# Substitutions in a minibinder against a YhcH/YjgK/YiaL family protein

The target was a YhcH/YjgK/YiaL family protein from Bacteroidota.

Target sequence: MIYDSIQNIQRYKGLSAFMDVAIDFIRSKGLDGLSEGKQNIQGEDVFVLMNAYETKELKNCPSETHKKYIDIQVMLEGSERFGHAFLAQQTVIDGYHSDKDYAFYEGSMDYLLLTKGQFAVFYPSDIHQPGIMVAEHPEKVRKAVFKIRVV

Starting binder sequence: QSNTDLSPGEYARSLAQLRKARRRLQGRLENGKPNEAADEQDERVIRWLEIAIRRLLRKNGLSEAPLQ

Backbone model:
Amino acid sequence: MIYDSIQNIQRYKGLSAFMDVAIDFIRSKGLDGLSEGKQNIQGEDVFVLMNAYETKELKNCPSETHKKYIDIQVMLEGSERFGHAFLAQQTVIDGYHSDKDYAFYEGSMDYLLLTKGQFAVFYPSDIHQPGIMVAEHPEKVRKAVFKIRVV
Amino acid sequence: QSNTDLSPGEYARSLAQLRKARRRLQGRLENGKPNEAADEQDERVIRWLEIAIRRLLRKNGLSEAPLQ
Repeated sequence: MIYDSIQNIQRYKGLSAFMDVAIDFIRSKGLDGLSEGKQNIQGEDVFVLMNAYETKELKNCPSETHKKYIDIQVMLEGSERFGHAFLAQQTVIDGYHSDKDYAFYEGSMDYLLLTKGQFAVFYPSDIHQPGIMVAEHPEKVRKAVFKIRVV
Repeated sequence: QSNTDLSPGEYARSLAQLRKARRRLQGRLENGKPNEAADEQDERVIRWLEIAIRRLLRKNGLSEAPLQ
């Protein structure tokens, strides 16, 4: 997992070519102008999902992994908590769905805050539970989720 | 796994809360403006809630319709 301020995202160039495509896109400041929904950046190898939603109680937030794609999650408006665990720390409760690229897990997690101007990177080995409310009530957030094909 | 120790009242409240959350999201998908990213997220949350409901019911020898 990577967890940092968006101002520092260039530190993470050189990890893969598709990751560099996403980082270059983010640095060109295209995020503020993105409409909600999916935008392809480089075919299906690099795309972004612009999400606007309300945060939820922890129990209503999926704990998941992806196999085909790495996530870069960038908070644009609002705040949420997210959980993180390694694969060895969790029990599979819904096996991998190749059509939608996810599997679900349960178990103990470590929780962090994702606020405006921060990002996290989740690799296939990173179990993540995003969308958790901060202040014991739902709040609106806008979050960009980049999908980076695993090579 | 840690849910084996719920009292009957806690069980009933947990089940009702999960079902209410699922109904709210199902209604949003059916009646809201289409939005690919938000709808896909809501579908994952619905699947998560369906699994939680099924596991809670199975602890009492009950079931709902199969997952799809």

All structures and binding outcomes here were computed, with no experimental measurements behind them.

## The helices near target N60 and P62

The first mutant combined R24N in the binder's helix 1 with L49A in helix 2, and its predicted affinity rose sharply over that of the starting design. R24 had only grazed target E54, and L49 had rested against target N60. Neither replacement kept a steady contact. Binder Q17 lost its hold on target K59, but the binder's N-terminal loop gained hydrogen bonds, from S2 and T4 to target E106 and from N3 to the backbone of target G107. A smaller side chain may have let the binder settle differently, although this mutant could not separate the substitutions. Both were carried forward as the working design.

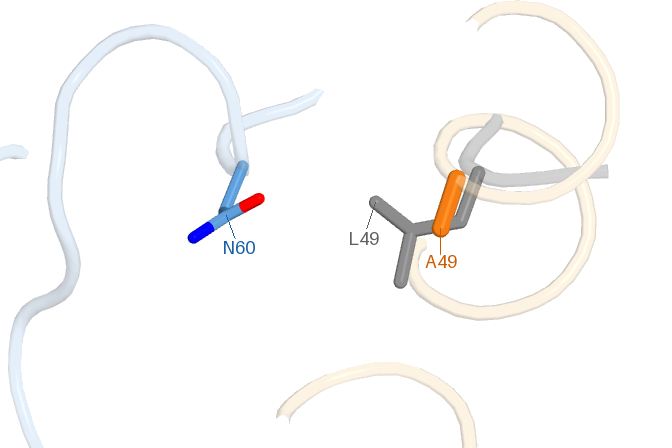
L49A beside target N60, with the old side chain in gray, the new one in orange and target residues in blue. Here and below, any dashes link polar atoms that lie close in one sampled model; a bond that most other predictions lack is treated as absent in the text.

On the next prediction, V45T would make binding no different, and it was not kept. This helix 2 valine had lain against target K56 and P62, whereas threonine, similar in shape but more polar, only skimmed them and N60. Binder Q17 picked up a contact with K56. Close hydrophobic packing at position 45 appeared dispensable.

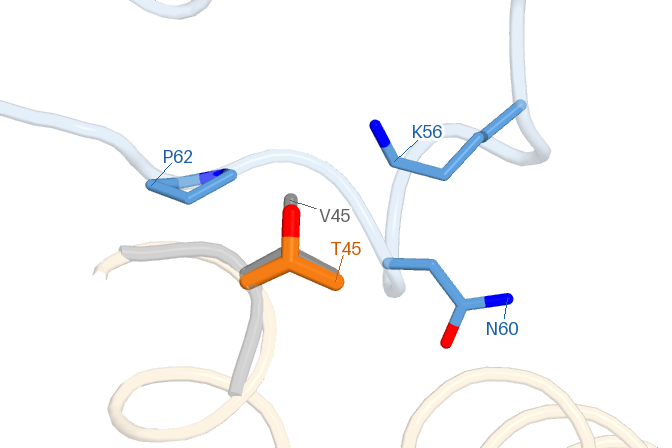
V45T with target K56, N60 and P62.

With V45H in place, the modelled binder engaged the target about as well as the working design did. Histidine met target K56 and P62 just as valine had, which suggested room for a ring but no reward for one. Valine stayed.

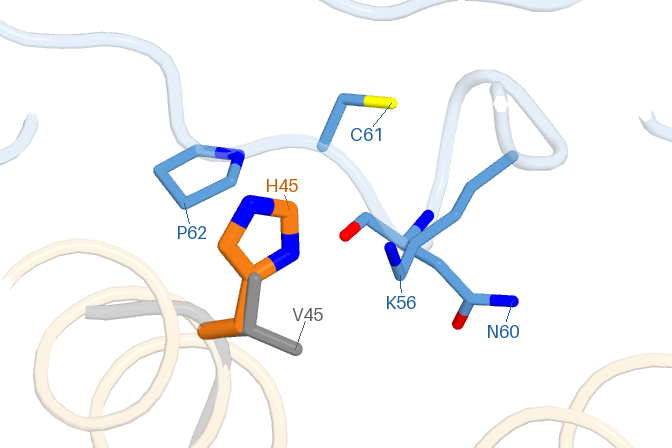
V45H with target K56, N60, C61 and P62.

## The binder's loops and R44

Together, N3G and N35L seemed to hurt predicted binding severely, and both were discarded. Binder N3 had hydrogen-bonded to the backbone of target G107, while N35, in the loop before helix 2, had brushed target E36 and G37. The mutant could not be placed reliably on the target, so its contacts were unknown. Glycine might have loosened the N-terminus, or leucine might have disturbed the other loop.

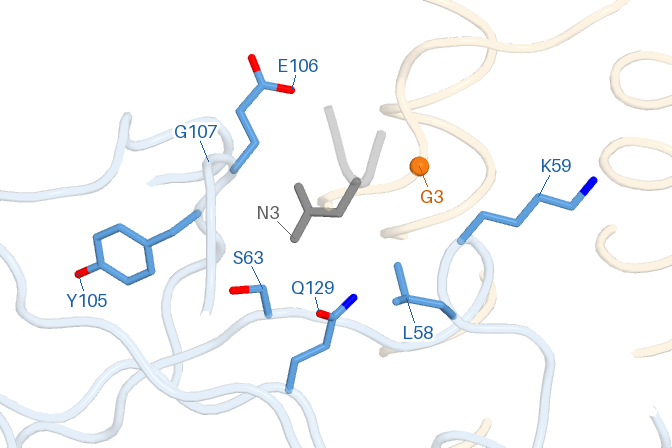
N3G near target L58, K59, E106 and G107.

In the modelled complex, L6Y with R44Y was a strongly affinity-reducing change. In the N-terminal loop, Y6 kept leucine's contact with target K59 and added a hydrogen bond to its backbone. In helix 2, R44 had formed a salt bridge with target E64, bonded to the K100 backbone and lain against Y102 and F104. Y44 kept the aromatic contacts and reached P62, but offered E64 only a neutral hydrogen bond and lost the K100 link. The binder's S2 bond to target E106 and its E36 salt bridge to target K38 also disappeared. Losing arginine's charge was a plausible cause, though L6Y could have contributed. Neither was retained.

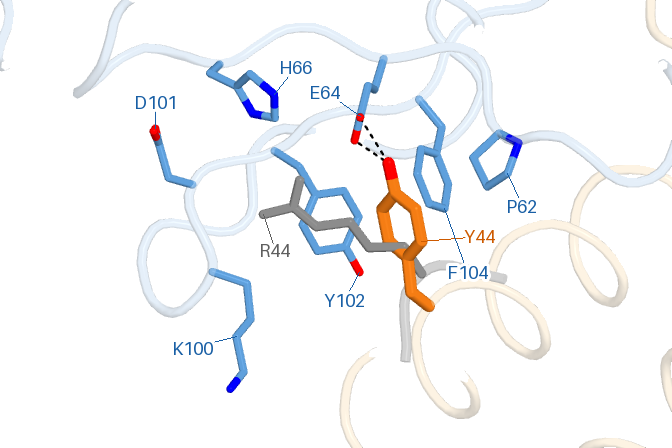
R44Y with target P62, E64, K100, Y102 and F104.

## Helix 1 and the start of helix 2

Against the working design, Q17M was predicted to leave binding essentially unchanged. The helix 1 glutamine had touched target N60, and methionine reached both N60 and K56. The extra nonpolar contact apparently counted for little on this polar surface, and glutamine was kept.

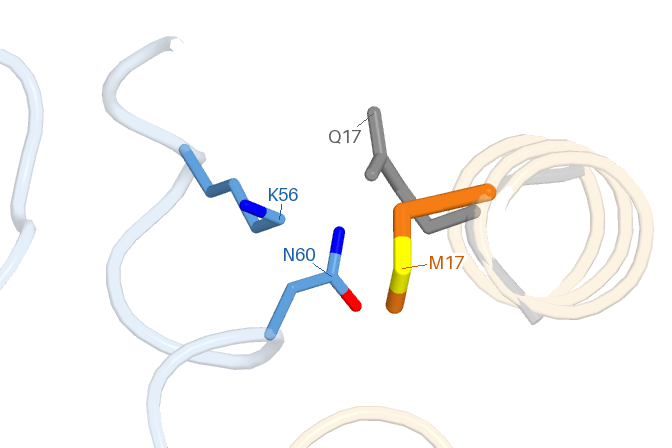
Q17M with target K56 and N60.

For the mutant carrying Q17A and E36R, predicted affinity fell. Alanine still touched target N60, so the more conspicuous change lay at the start of helix 2. Binder E36 had formed a salt bridge with target K38, whereas arginine put a positive charge beside that lysine while reaching target F47 and L49. Repulsion probably outweighed the added packing, but a cost from Q17A could not be excluded. Both were dropped.

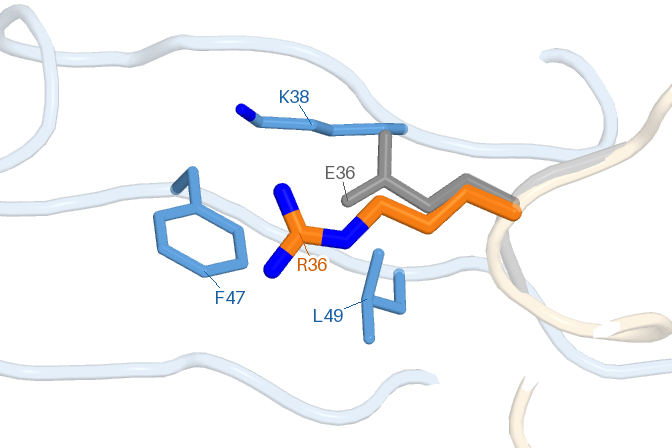
Binder substitution E36R with target K38, F47 and L49.

By the calculation, A37E would make binding weaker, and it was not adopted. The helix 2 alanine had nestled against target G37, L49 and N51, of which glutamate touched only L49. Binder E36 lost its salt bridge to target K38, and the bridge to target K100 passed from binder E43 to E40. A larger, charged side chain seemed to fit this close approach poorly and to disturb its neighbours.

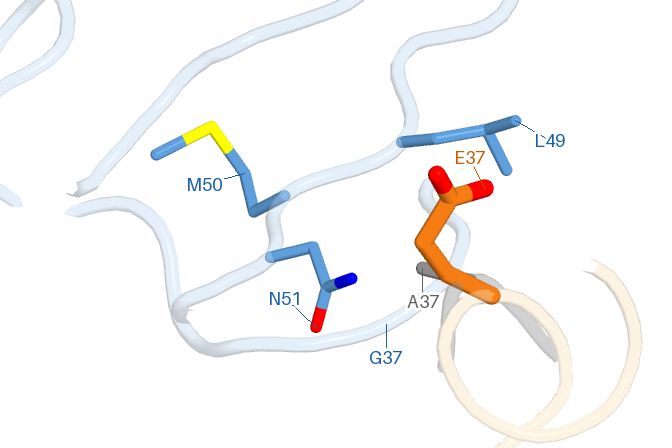
A37E with target G37, L49, M50 and N51.

## The middle of helix 2 and the N-terminus

With V45A in place, the target was predicted to be held about as well as before. Alanine scarcely reached target K56 and P62, so most of valine's packing had gone at no evident cost. This agreed with the threonine result, and the working design was unchanged.

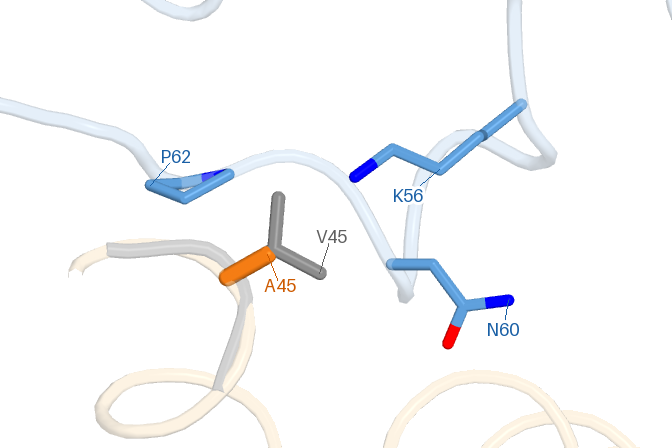
V45A with target K56, N60 and P62.

The pair S2A and R47E seemed to do nothing to predicted affinity. Binder S2 had hydrogen-bonded to target E106, whereas A2 touched target M109 and used its backbone to bond with G107 and Y111. Binder N3 traded its G107 bond for one to target K59. In helix 2, R47E replaced a salt bridge to target D94 with a like-charge pairing, while preserving contact with F104. Either that bridge mattered little or the rearranged N-terminus made up for it. Neither substitution was kept.

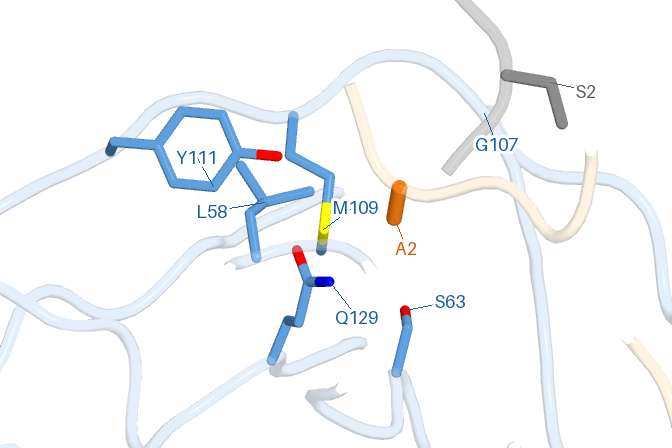
S2A near target G107, M109 and Y111, with the old binder laid onto the new pose.

Modelled alone, R44E was an affinity-reducing change. Glutamate set a negative charge beside target E64, arginine's former partner, and kept the F104 contact but not those with Y102 or the K100 backbone. Binder A37 and Q41 also lost touch with target N51. Although arginine had sat near the positive target K147, its long cationic side chain appeared to suit this acidic and aromatic site, a reading that also fitted the tyrosine mutant. R44 remained.

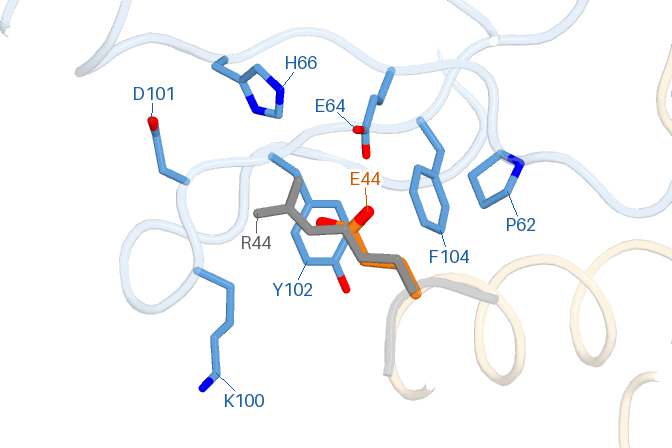
R44E with target E64, K100, Y102 and F104.

V45I was predicted to leave the binder neither better nor poorer, and was set aside. Isoleucine lay against the same target residues as valine, K56 and P62. Small, polar, aromatic and larger aliphatic side chains had now all proved tolerable here in the models.

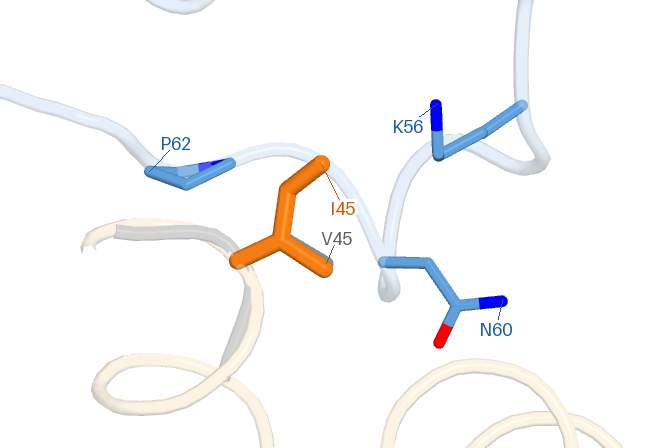
V45I with target K56, N60 and P62.

When Q41I and I51T were combined in helix 2, computed affinity fell steeply. Binder Q41 had hydrogen-bonded to target N51 and leaned on Y53. Isoleucine touched both but could not make the bond, and binder A37 lost its N51 contact. At position 51, the smaller, polar threonine met target I93, where isoleucine had met D94. Awkward branching at 41 or reduced hydrophobic bulk at 51 could have been responsible, and both substitutions were rejected.

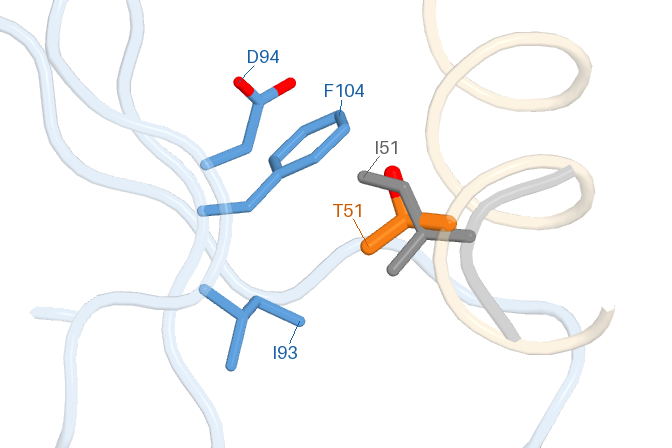
I51T with target I93, D94 and F104.

On its prediction, N3Q would make binding stronger. Glutamine preserved asparagine's hydrogen bond to the target G107 backbone and added packing against target L58 and E106. Binder T4 also gained a backbone hydrogen bond to E106. The extra methylene probably let the side chain lie along the surface while its amide still reached its partner. N3Q joined the working design.

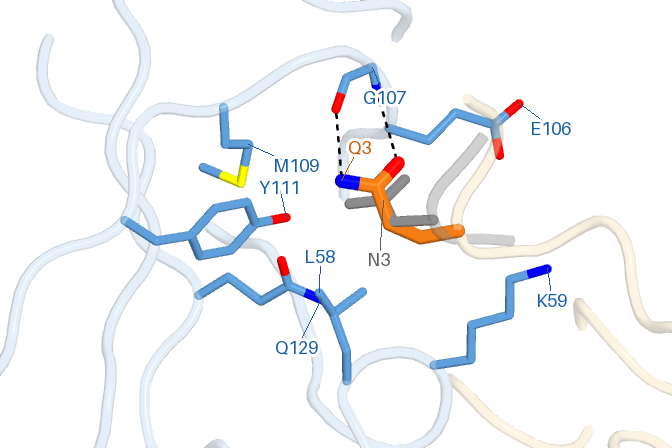
N3Q with target L58, K59, E106 and G107.

## Helical faces near target N51, N60 and F104

With Q41M and A49L in place, the modelled binder engaged the target far less well than the working design did. Methionine touched target N51 and Y53 but lacked glutamine's hydrogen bond to N51. The restored leucine again met target N60, and binder Q17 regained its bond to K59. Meanwhile, binder S2 lost its bond to target E106, and Q3 let go of E106 and G107. This resembled the starting arrangement and cast suspicion on leucine, without isolating it. Neither substitution was carried forward.

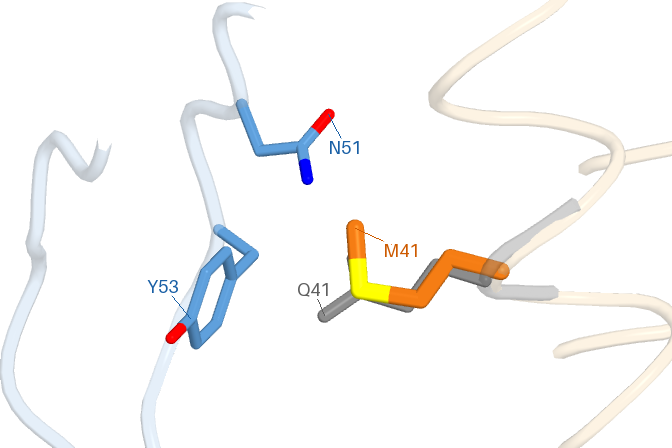
Q41M with target N51 and Y53.

The Q17E substitution seemed to make no difference to predicted binding. Glutamate kept the contact with target N60 and reached K56, while binder K20 lost its salt bridge to target E54. As with methionine, reaching K56 brought no net benefit, so Q17 stayed.

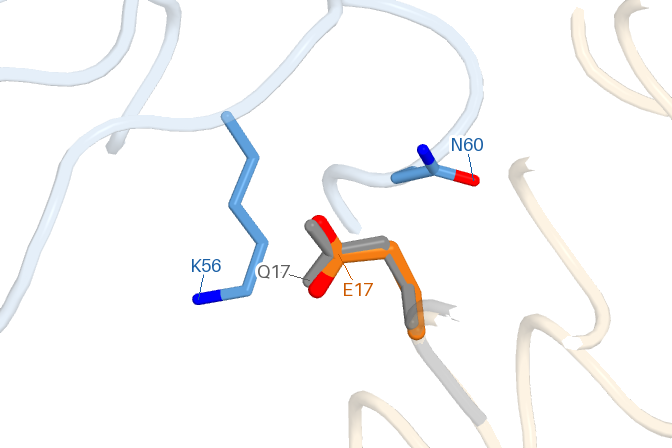
Q17E with target K56 and N60.

By itself, Q41M was an affinity-neutral change in the computed complex, and was not kept. Methionine stayed against target Y53 and gave up the hydrogen bond to N51, which found a new partner in the backbone of binder A37. Glutamine's bond thus appeared replaceable, and Q41M alone could not explain the large loss seen when it accompanied A49L.

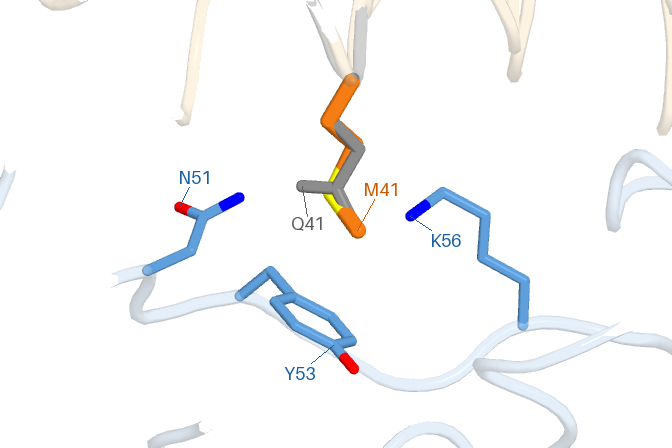
Q41M with target N51, Y53 and K56.

Against the working design, A49L alone was predicted to give a much poorer binder. Leucine contacted target N60 where alanine had no steady partner, yet binder S2 again lost its bond to E106, and Q3 its contacts with E106 and G107. The bulkier side chain probably held the binder in a position that kept its N-terminus from seating. This reversal isolated position 49 and supported L49A as a major source of the first mutant's gain. Alanine was retained.

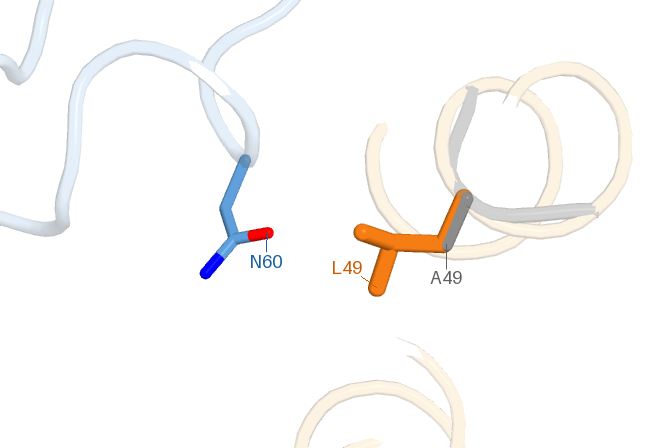
A49L beside target N60.

For the mutant with A38I and R47M, both in helix 2, predicted affinity dropped sharply. Binder A38 had only grazed target N51, and isoleucine made similarly faint contact with N51 and E36. Methionine gave up R47's salt bridge to target D94 and lay against Y102 and F104. Binder A37 and Q41 both lost contact with N51. Because the R47E mutant had also lacked the bridge without a net penalty, crowding by I38 was a reasonable suspect, though an unproven one. Both substitutions were discarded.

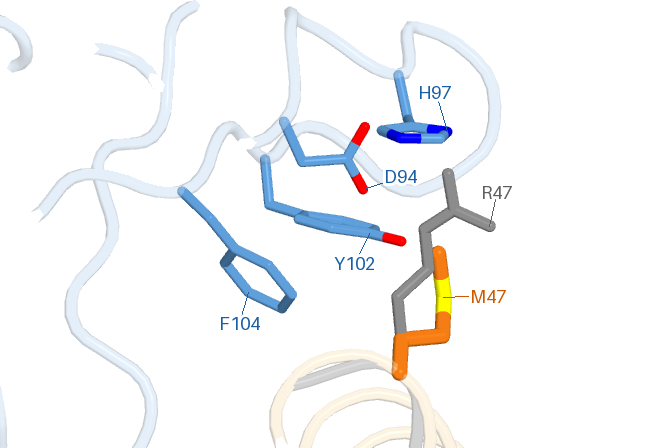
R47M with target D94, H97, Y102 and F104.

## What this target wants from a binder

The best design carried N3Q, R24N and L49A. It was predicted to bind far better than the starting design, and its interface was modelled with confidence.

Final binder sequence: QSQTDLSPGEYARSLAQLRKARRNLQGRLENGKPNEAADEQDERVIRWAEIAIRRLLRKNGLSEAPLQ

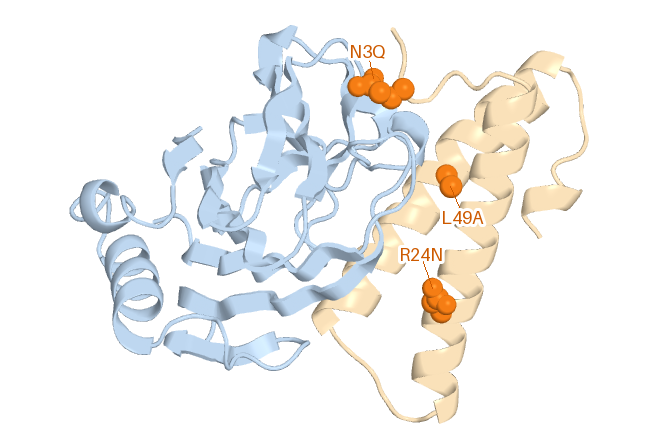
The final complex, with the target in pale blue, the binder in pale orange and side chains that differ from the start as orange spheres.

The predictions favored a binder whose N-terminal loop lay against target E106 and G107, with glutamine at position 3 supplying both packing and a hydrogen bond. That arrangement appeared to depend on a small residue at binder position 49, where alanine was much preferred to leucine. R24N was never tested alone.

Along helix 2, the models favored arginine at 44, facing target E64, Y102 and F104, and alanine at 37, close to target G37, L49 and N51. Evidence for keeping an acid at 36, a small residue at 38 and a hydrophobic one at 51 came only from paired substitutions. Binder W48 sat against target K59 through S63, I93 and F104, and R55 formed a salt bridge with E106, but neither was varied, so their importance could only be inferred from the structure.

Binder position 45 accepted every replacement tried, 17 accepted methionine or glutamate, and 41 accepted methionine, all without predicted gain. The predictions argued against leucine at 49, glutamate at 37 or 44 and, less certainly, a positive charge beside target K38. An added contact was no advantage when it came at the expense of others across the interface.